Researcher: How does a small helical binder hold a surface where hydrophobic patches lie scattered among charged and polar side chains? That is the problem posed by this TOG domain-containing protein from Bilateria.

The target sequence, possibly one domain of the protein: METLDSFLPNVTTQDTRKRIQAHQDLVPYLSDPHSSLTCPEMDEFIGGLVGWVNCSNYKISMNGLEILCLMVDRMGEDFKIHVSSVLPAVVDRLGDAKDQVREMAQQLLLKIMMPATSPQFVFDRIQGSFTHKLWRVRDEVLICLQNTVNTYGARSLQLSKIVPSICKLLDDQNSQVRETAIMTLAEVYRHVGERVRQDLAKKGIAPQRLNQIYAKFDEVKHSGGMLATADFGEYNSYLDLQGKKMQIFYVT

The starting minibinder: MKKLDKRLKKLAKAYEKQGIDPKNKDDYKLLKRLARTAKVLGLPEAYKEIEKILAKIEEARAKS

A model of the two together, with the target as the first chain:
């Protein structure tokens, strides 16, 4: 009887042809909800997939990301114990030259957040990547934050602990990272509203930079893009980021 | 998953109700990312609604 364990040799090999064959076989296997996930050396299996993700060949790294997405879907909460070994490789793929690799990495991060873990669990473990050596990784972690707020809501994160990292990136050496940092604050503003403006006034941001941020907030507000309404409840739940009280609220 | 599907569908409808500016590239990019998220997470009602809104924006952009 075929089990997940039967793929282990071809997942853990360095042979590119065997890895490609393993991917071709694993996609339909894992897409079948009734297939067995029995694998005594699951740590070794996941470690092999991490090896694929770390491969310079983008086809292999894409295949690794895809199989990990399927593993997260099938394992559910059982995937949580593997997250620490997987996250560094996924974060590195946020710096990939290929847009489709970066997009798959973004989607895997979102899948890991629910139901295996939580958005805050993931951000607690990737926040160091706001200072990653590669500017594209710093940029993509900001985009991950935007994706998370849009998908799971502003209450899914302790924003008061994350905003200082966004603010440091306002002075990043890379201009795209600086722009994305402003847009990330604008996205938080879109969901939360005017309390974000009040909090930023207290962060010691240079006045010229703060005016730039507020101009972006005004653009969002005047374009009709604000989502901070009573209809979603998120506006009224945003606690003061200086605040004495913080609510964590997951959309599940 | 049903709760998340409903949330993203409601979010997409709020974007549409607010009259997303077809020239606002940031709003378009946000919606494209949200559509991909809905597809990947298996949220079919949200996906359908977001794609419908994107089609309207793309049509409006082509005319301008």

Modeller: It has to combine nonpolar contact with polar pairing. The binder's first helix lays Leu4 against target Tyr152 and Leu11 against target Leu227, while its second pairs Asp27 with target Arg190 and Arg36 with target Glu103. All structures here are predicted, and the outcomes are computed from them, not measured. Each variant is compared with the reference, the best design so far.

Researcher: What happens with binder Leu41 to Tyr, in the second helix?

Modeller: It ranks far lower, so the start remains the reference. Leu41 rests against target Lys111, whereas the tyrosine variant cannot be placed reliably on the target. The larger, rigid ring may not fit there.

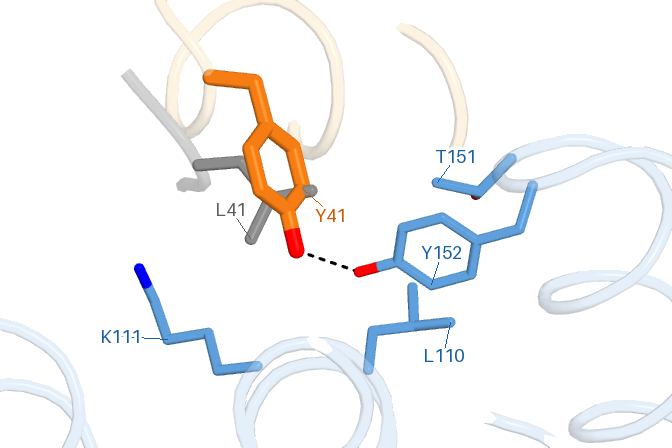
Binder Leu41 to Tyr, with the old side chain gray, the new one orange, and target Leu110, Lys111, Thr151 and Tyr152 blue. Here and below, any dashes link polar atoms that lie close in one sampled model; the description keeps to bonds found in a majority of the models.

Researcher: And Leu54 to Ile, in the binder's third helix?

Modeller: The modelled interface improves, and this becomes the reference. Neither side chain touches the target consistently. Elsewhere, binder Lys10 gains contact with target Leu227, and binder Tyr15 meets target Glu187 and hydrogen-bonds to Asn150. The effect is presumably indirect, perhaps through how the helices settle together.

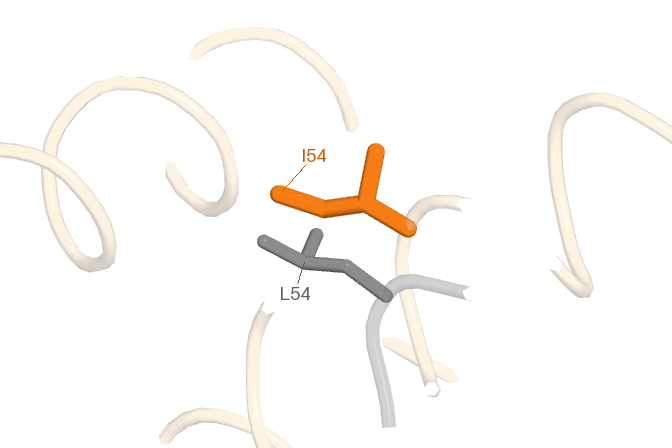
Binder Leu54 to Ile, with no target residue near enough to draw.

Researcher: What about Leu8 to Phe, Ala14 to Arg and Arg36 to Pro together?

Modeller: That variant ranks far lower and is dropped. In the reference, binder Leu8 grazes target Asn150 and Thr151, Ala14 sits against target Gly225, and Arg36 forms a salt bridge with target Glu103. Afterwards, no dependable arrangement emerges. Proline could disrupt the second helix, and the bulkier residues could crowd the first, but their effects cannot be separated.

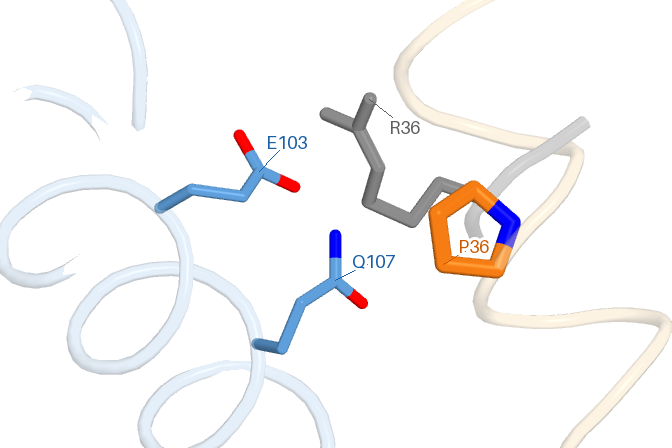
Binder Arg36 to Pro, overlaid on the reference pose, with target Glu103 and Gln107.

Researcher: How does Gln18 to Ala fare alongside Arg36 to His?

Modeller: The modelled interface deteriorates, so neither is kept. Binder Gln18 hydrogen-bonds to target Ser223 and the backbone of Glu219, while alanine only brushes target Gly224, Gly225 and Met226. Binder His36 touches target Gln107 and trades the Glu103 salt bridge for a hydrogen bond. Contacts along the first helix also shift. Either the lost reach or the lost charge could be responsible.

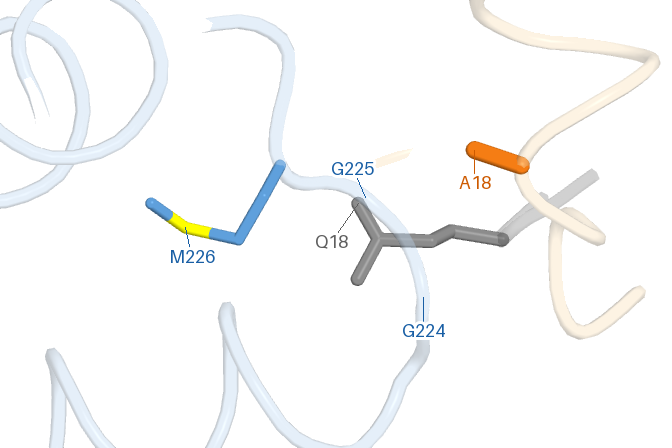
Binder Gln18 to Ala, with the old binder overlaid on the new pose, near target Gly224, Gly225 and Met226.

Researcher: Suppose the changes are Tyr15 to Leu and Asp26 to Arg.

Modeller: The ranking is about the same, and the reference stays. Binder Tyr15 hydrogen-bonds to target Asn150 and Glu187, but leucine finds no lasting partner. Binder Arg26 loses aspartate's salt bridge to target Lys216 and only skims Met183. A new salt bridge from binder Arg7 to target Asp231 may compensate, though the contacts do not fully explain why so much loss is tolerated.

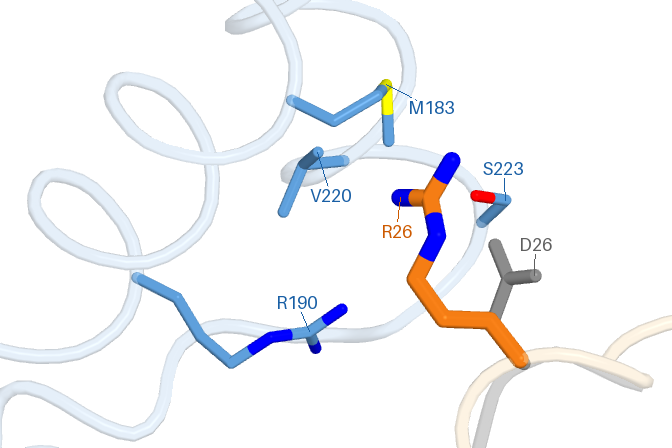
Binder Asp26 to Arg, with the old binder overlaid on the new pose, near target Met183, Arg190, Val220 and Ser223.

Researcher: What follows from Arg7 to Met with Leu11 to Ile, both in the first helix?

Modeller: The modelled interface deteriorates sharply, and both are discarded. Binder Arg7 hydrogen-bonds to target His191 and pairs with Glu234, and uncharged methionine replaces neither interaction. Binder Ile11 keeps leucine's contacts with target Asn150 and Leu227, while binder Gln18 and Asp27 lose polar links. Losing arginine looks the likelier cause, although it is not isolated.

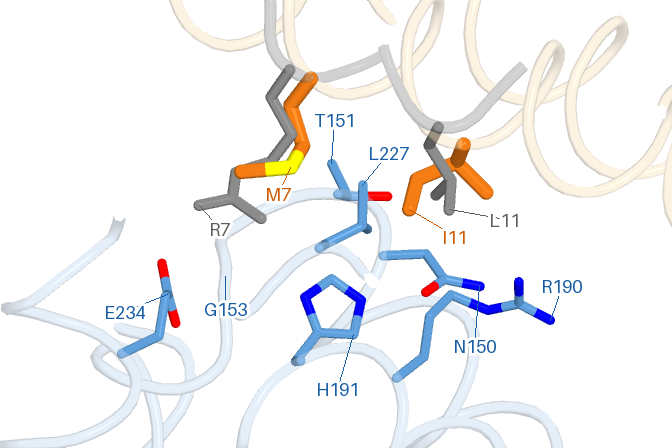
Binder Arg7 to Met and Leu11 to Ile, among target residues including Asn150, His191, Leu227 and Glu234.

Researcher: And Leu4 to Ile with Asp27 to His?

Modeller: This pair ranks higher and enters the reference. Binder Ile4 lies against target Tyr152, as leucine does. Binder Asp27 pairs with target Arg190 but also sits near the negative Glu187. Histidine, only lightly touching target Met183 and Arg190, gives up the bridge and may relieve that repulsion. Binder Arg7 also gains contact with target Asn150 and a hydrogen bond to the Thr151 backbone. Either change could account for the gain.

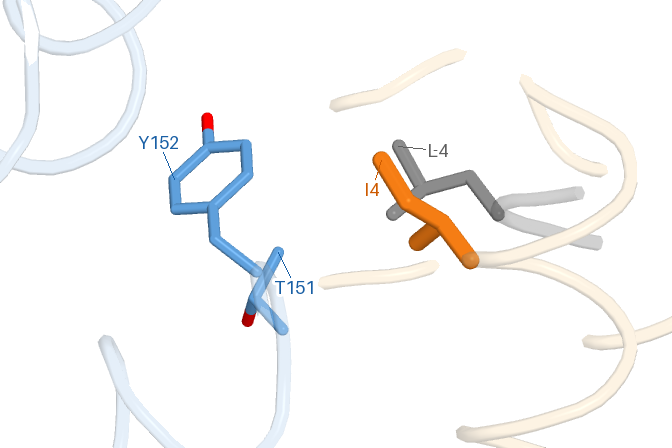
Binder Leu4 to Ile beside target Thr151 and Tyr152.

Researcher: What do Lys10 to Ala, Gln18 to Leu and Val40 to Ala do?

Modeller: Together they improve the modelled interface, and all are carried forward. Binder position 10 switches from target Leu227 to Phe232. Binder Leu18 gives up a hydrogen bond but lies along target Glu219 and Ser223. Binder Ala40 no longer leans on target Lys111, yet keeps its backbone hydrogen bond to it and its contact with Gln107. A closer nonpolar fit is plausible, with no single change earning the credit.

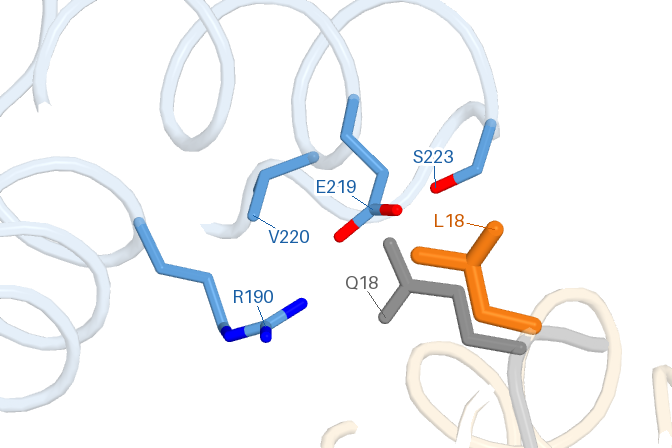
Binder Gln18 to Leu with target Arg190, Glu219, Val220 and Ser223.

Researcher: How about Arg33 to Lys and Leu41 to Ser, on the second helix?

Modeller: The variant ranks far lower and is set aside. Binder Arg33 touches target Ile143 and Asn147 and hydrogen-bonds to Gln146, whereas lysine retains only Ile143. Binder position 41 makes just glancing contact either way, but serine removes hydrophobic bulk and favors helices less. Farther off, binder Arg7 loses its bridge to target Glu234, suggesting a wider shift.

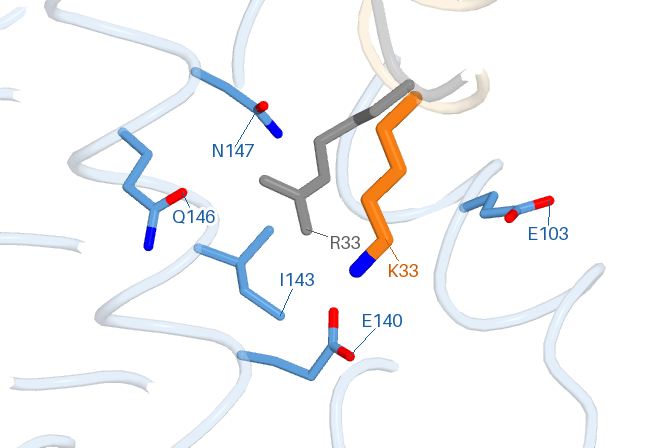
Binder Arg33 to Lys near target residues including Ile143, Gln146 and Asn147.

Researcher: What does Arg33 to Gln do alone?

Modeller: The rank holds roughly level, leaving the reference in place. Glutamine loses target Ile143 but hydrogen-bonds to both Gln146 and Asn147. Positive charge therefore seems unnecessary here, perhaps because an amide, both donor and acceptor, suits those target amides.

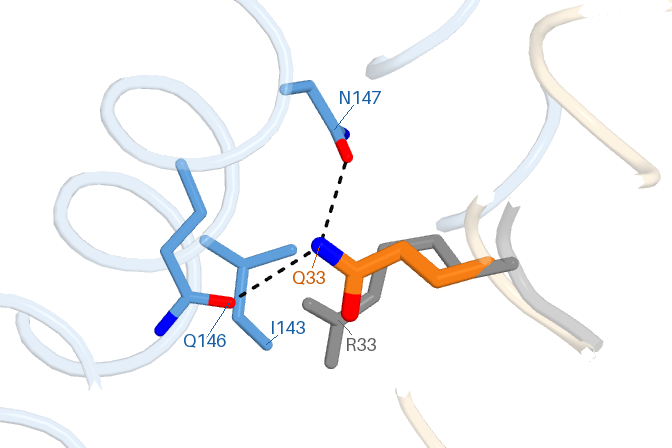
Binder Arg33 to Gln with target Ile143, Gln146 and Asn147.

Researcher: And Ala10 to Met combined with Arg36 to Tyr?

Modeller: The modelled interface is about as good as before, and neither is adopted. Binder Met10 exchanges alanine's contact with target Phe232 for a faint one with Leu227. Binder Tyr36 stays against target Glu103 without a salt bridge, so that charge pair appears dispensable in this combination.

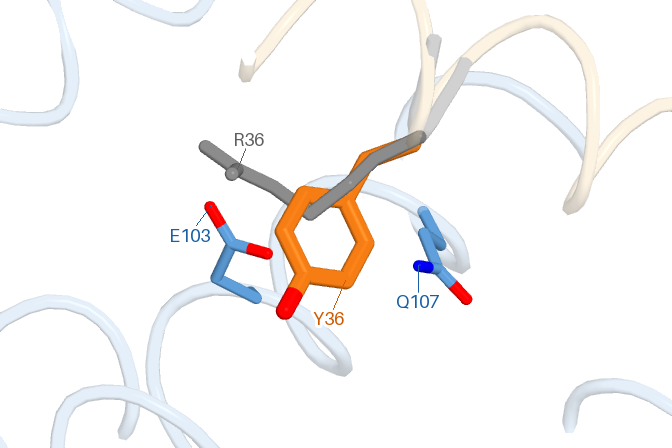
Binder Arg36 to Tyr beside target Glu103 and Gln107.

Researcher: What comes of Leu18 to Lys?

Modeller: It ranks lower, so leucine stays. Lysine still meets target Ser223 but loses Glu219, despite their opposite charges, and binder His27 loses the hydrogen bond it makes to target Arg190 in the reference. This spot seems better served by leucine's nonpolar surface than by a flexible, charged chain.

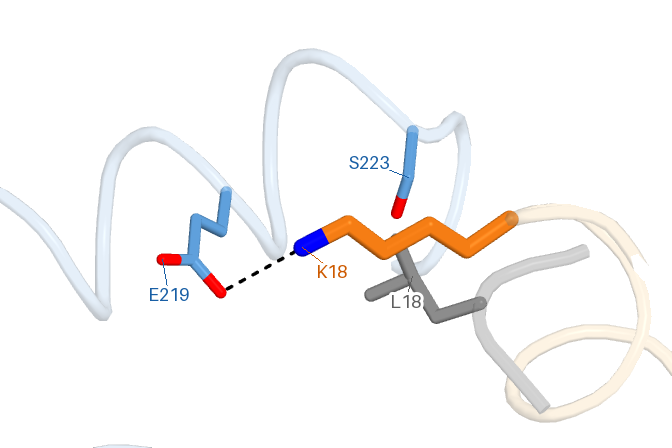
Binder Leu18 to Lys with target Glu219 and Ser223.

Researcher: And Lys6 to Gln, earlier in that helix?

Modeller: There is essentially no movement in rank, and the reference stands. Both side chains rest on target Phe232, probably through their methylene groups, which would make the charge at the tip unimportant.

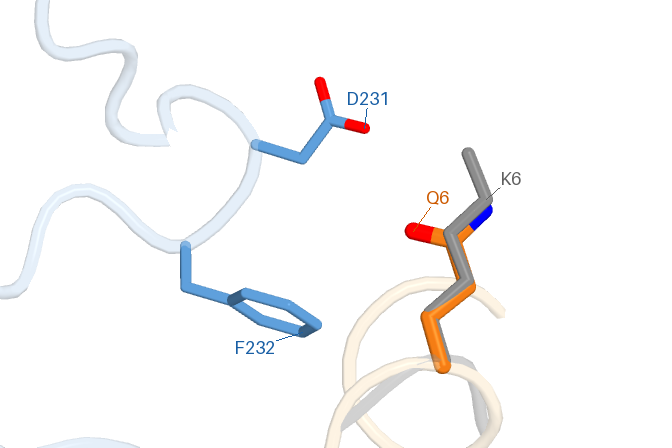
Binder Lys6 to Gln near target Asp231 and Phe232.

Researcher: How does Leu30 to Met fare, in the second helix?

Modeller: It ranks about level and is not kept. Binder Leu30 only skirts target Gln146, Met183, Glu187 and Arg190. Methionine settles against Glu187, but binder Asp26 now lies near the similarly charged target Glu179. These effects may cancel, or both may be minor.

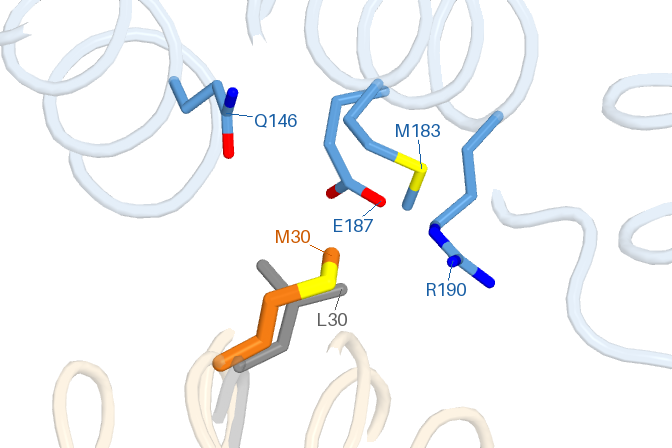
Binder Leu30 to Met among target Gln146, Met183, Glu187 and Arg190.

Researcher: What about Ile4 to Leu with Asp26 to Leu?

Modeller: The modelled interface deteriorates greatly, and the reference is retained. Binder Leu4 keeps target Tyr152 but loses isoleucine's contact with Thr151. Binder Leu26 keeps target Met183 but cannot pair with Lys216, and binder Lys6, Arg7 and His27 lose contacts too. The Arg26 variant gives up that same bridge at no evident cost, so its loss alone is an uncertain explanation.

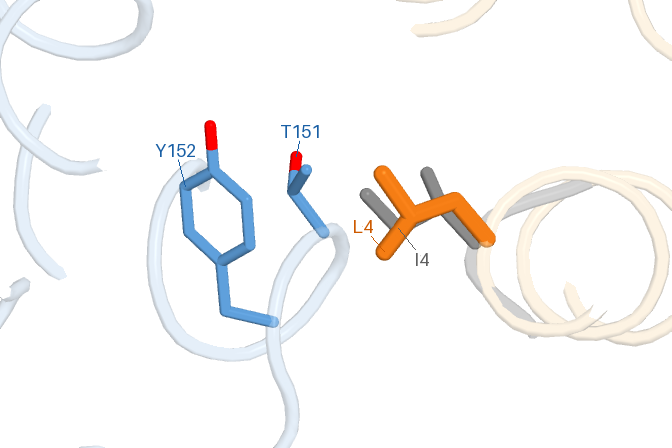
Binder Ile4 to Leu beside target Thr151 and Tyr152.

Researcher: And Ala14 to Glu, in the first helix?

Modeller: This one ranks far lower, so alanine remains. Its methyl group fits against target Gly225, whereas glutamate meets Leu227 instead. Binder Ile4 loses target Thr151, and binder Lys6 and Arg7 lose target Phe232. A larger, charged group probably displaces the helix from this close approach.

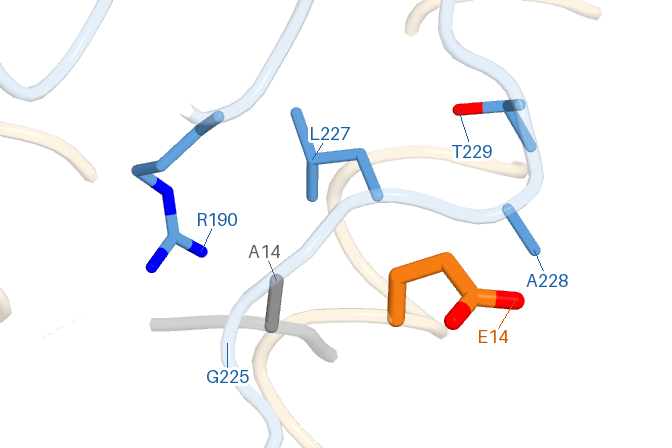
Binder Ala14 to Glu near target residues including Arg190, Gly225 and Leu227.

Researcher: Which design is best overall?

Modeller: The one carrying Leu4 to Ile, Lys10 to Ala, Gln18 to Leu, Asp27 to His, Val40 to Ala and Leu54 to Ile. It ranks far higher than the start, and its interface is predicted with confidence.

Its sequence: MKKIDKRLKALAKAYEKLGIDPKNKDHYKLLKRLARTAKALGLPEAYKEIEKIIAKIEEARAKS

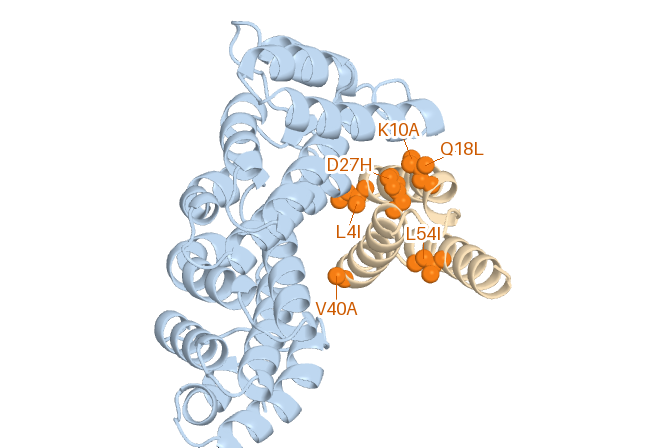
The whole final complex, with the target pale blue, the binder pale orange and the side chains that differ from the start as orange spheres.

Researcher: What does this target want from a binder?

Modeller: On the binder's first helix, the predictions favor nonpolar side chains: Ile4 against target Thr151 and Tyr152, Leu11 against target Leu227, Leu18 along target Glu219 and Ser223, and a small Ala14 at target Gly225. Among them, binder Arg7 supplies a long, positive side chain that reaches target Glu234.

On the second helix, they favor arginine or glutamine at position 33 for hydrogen bonding to target Gln146. Binder His27 by target Arg190 and Ala40 by target Gln107 belong to favorable combinations, while Ile54 appears to help from outside the interface. The salt bridges of binder Asp26 and Arg36 seem replaceable in some settings.

The predictions disfavor glutamate at binder position 14, lysine at 18 and tyrosine at 41. Binder Met7, Leu26, Lys33, Pro36 and Ser41 are also suspect, though each appears only alongside other changes.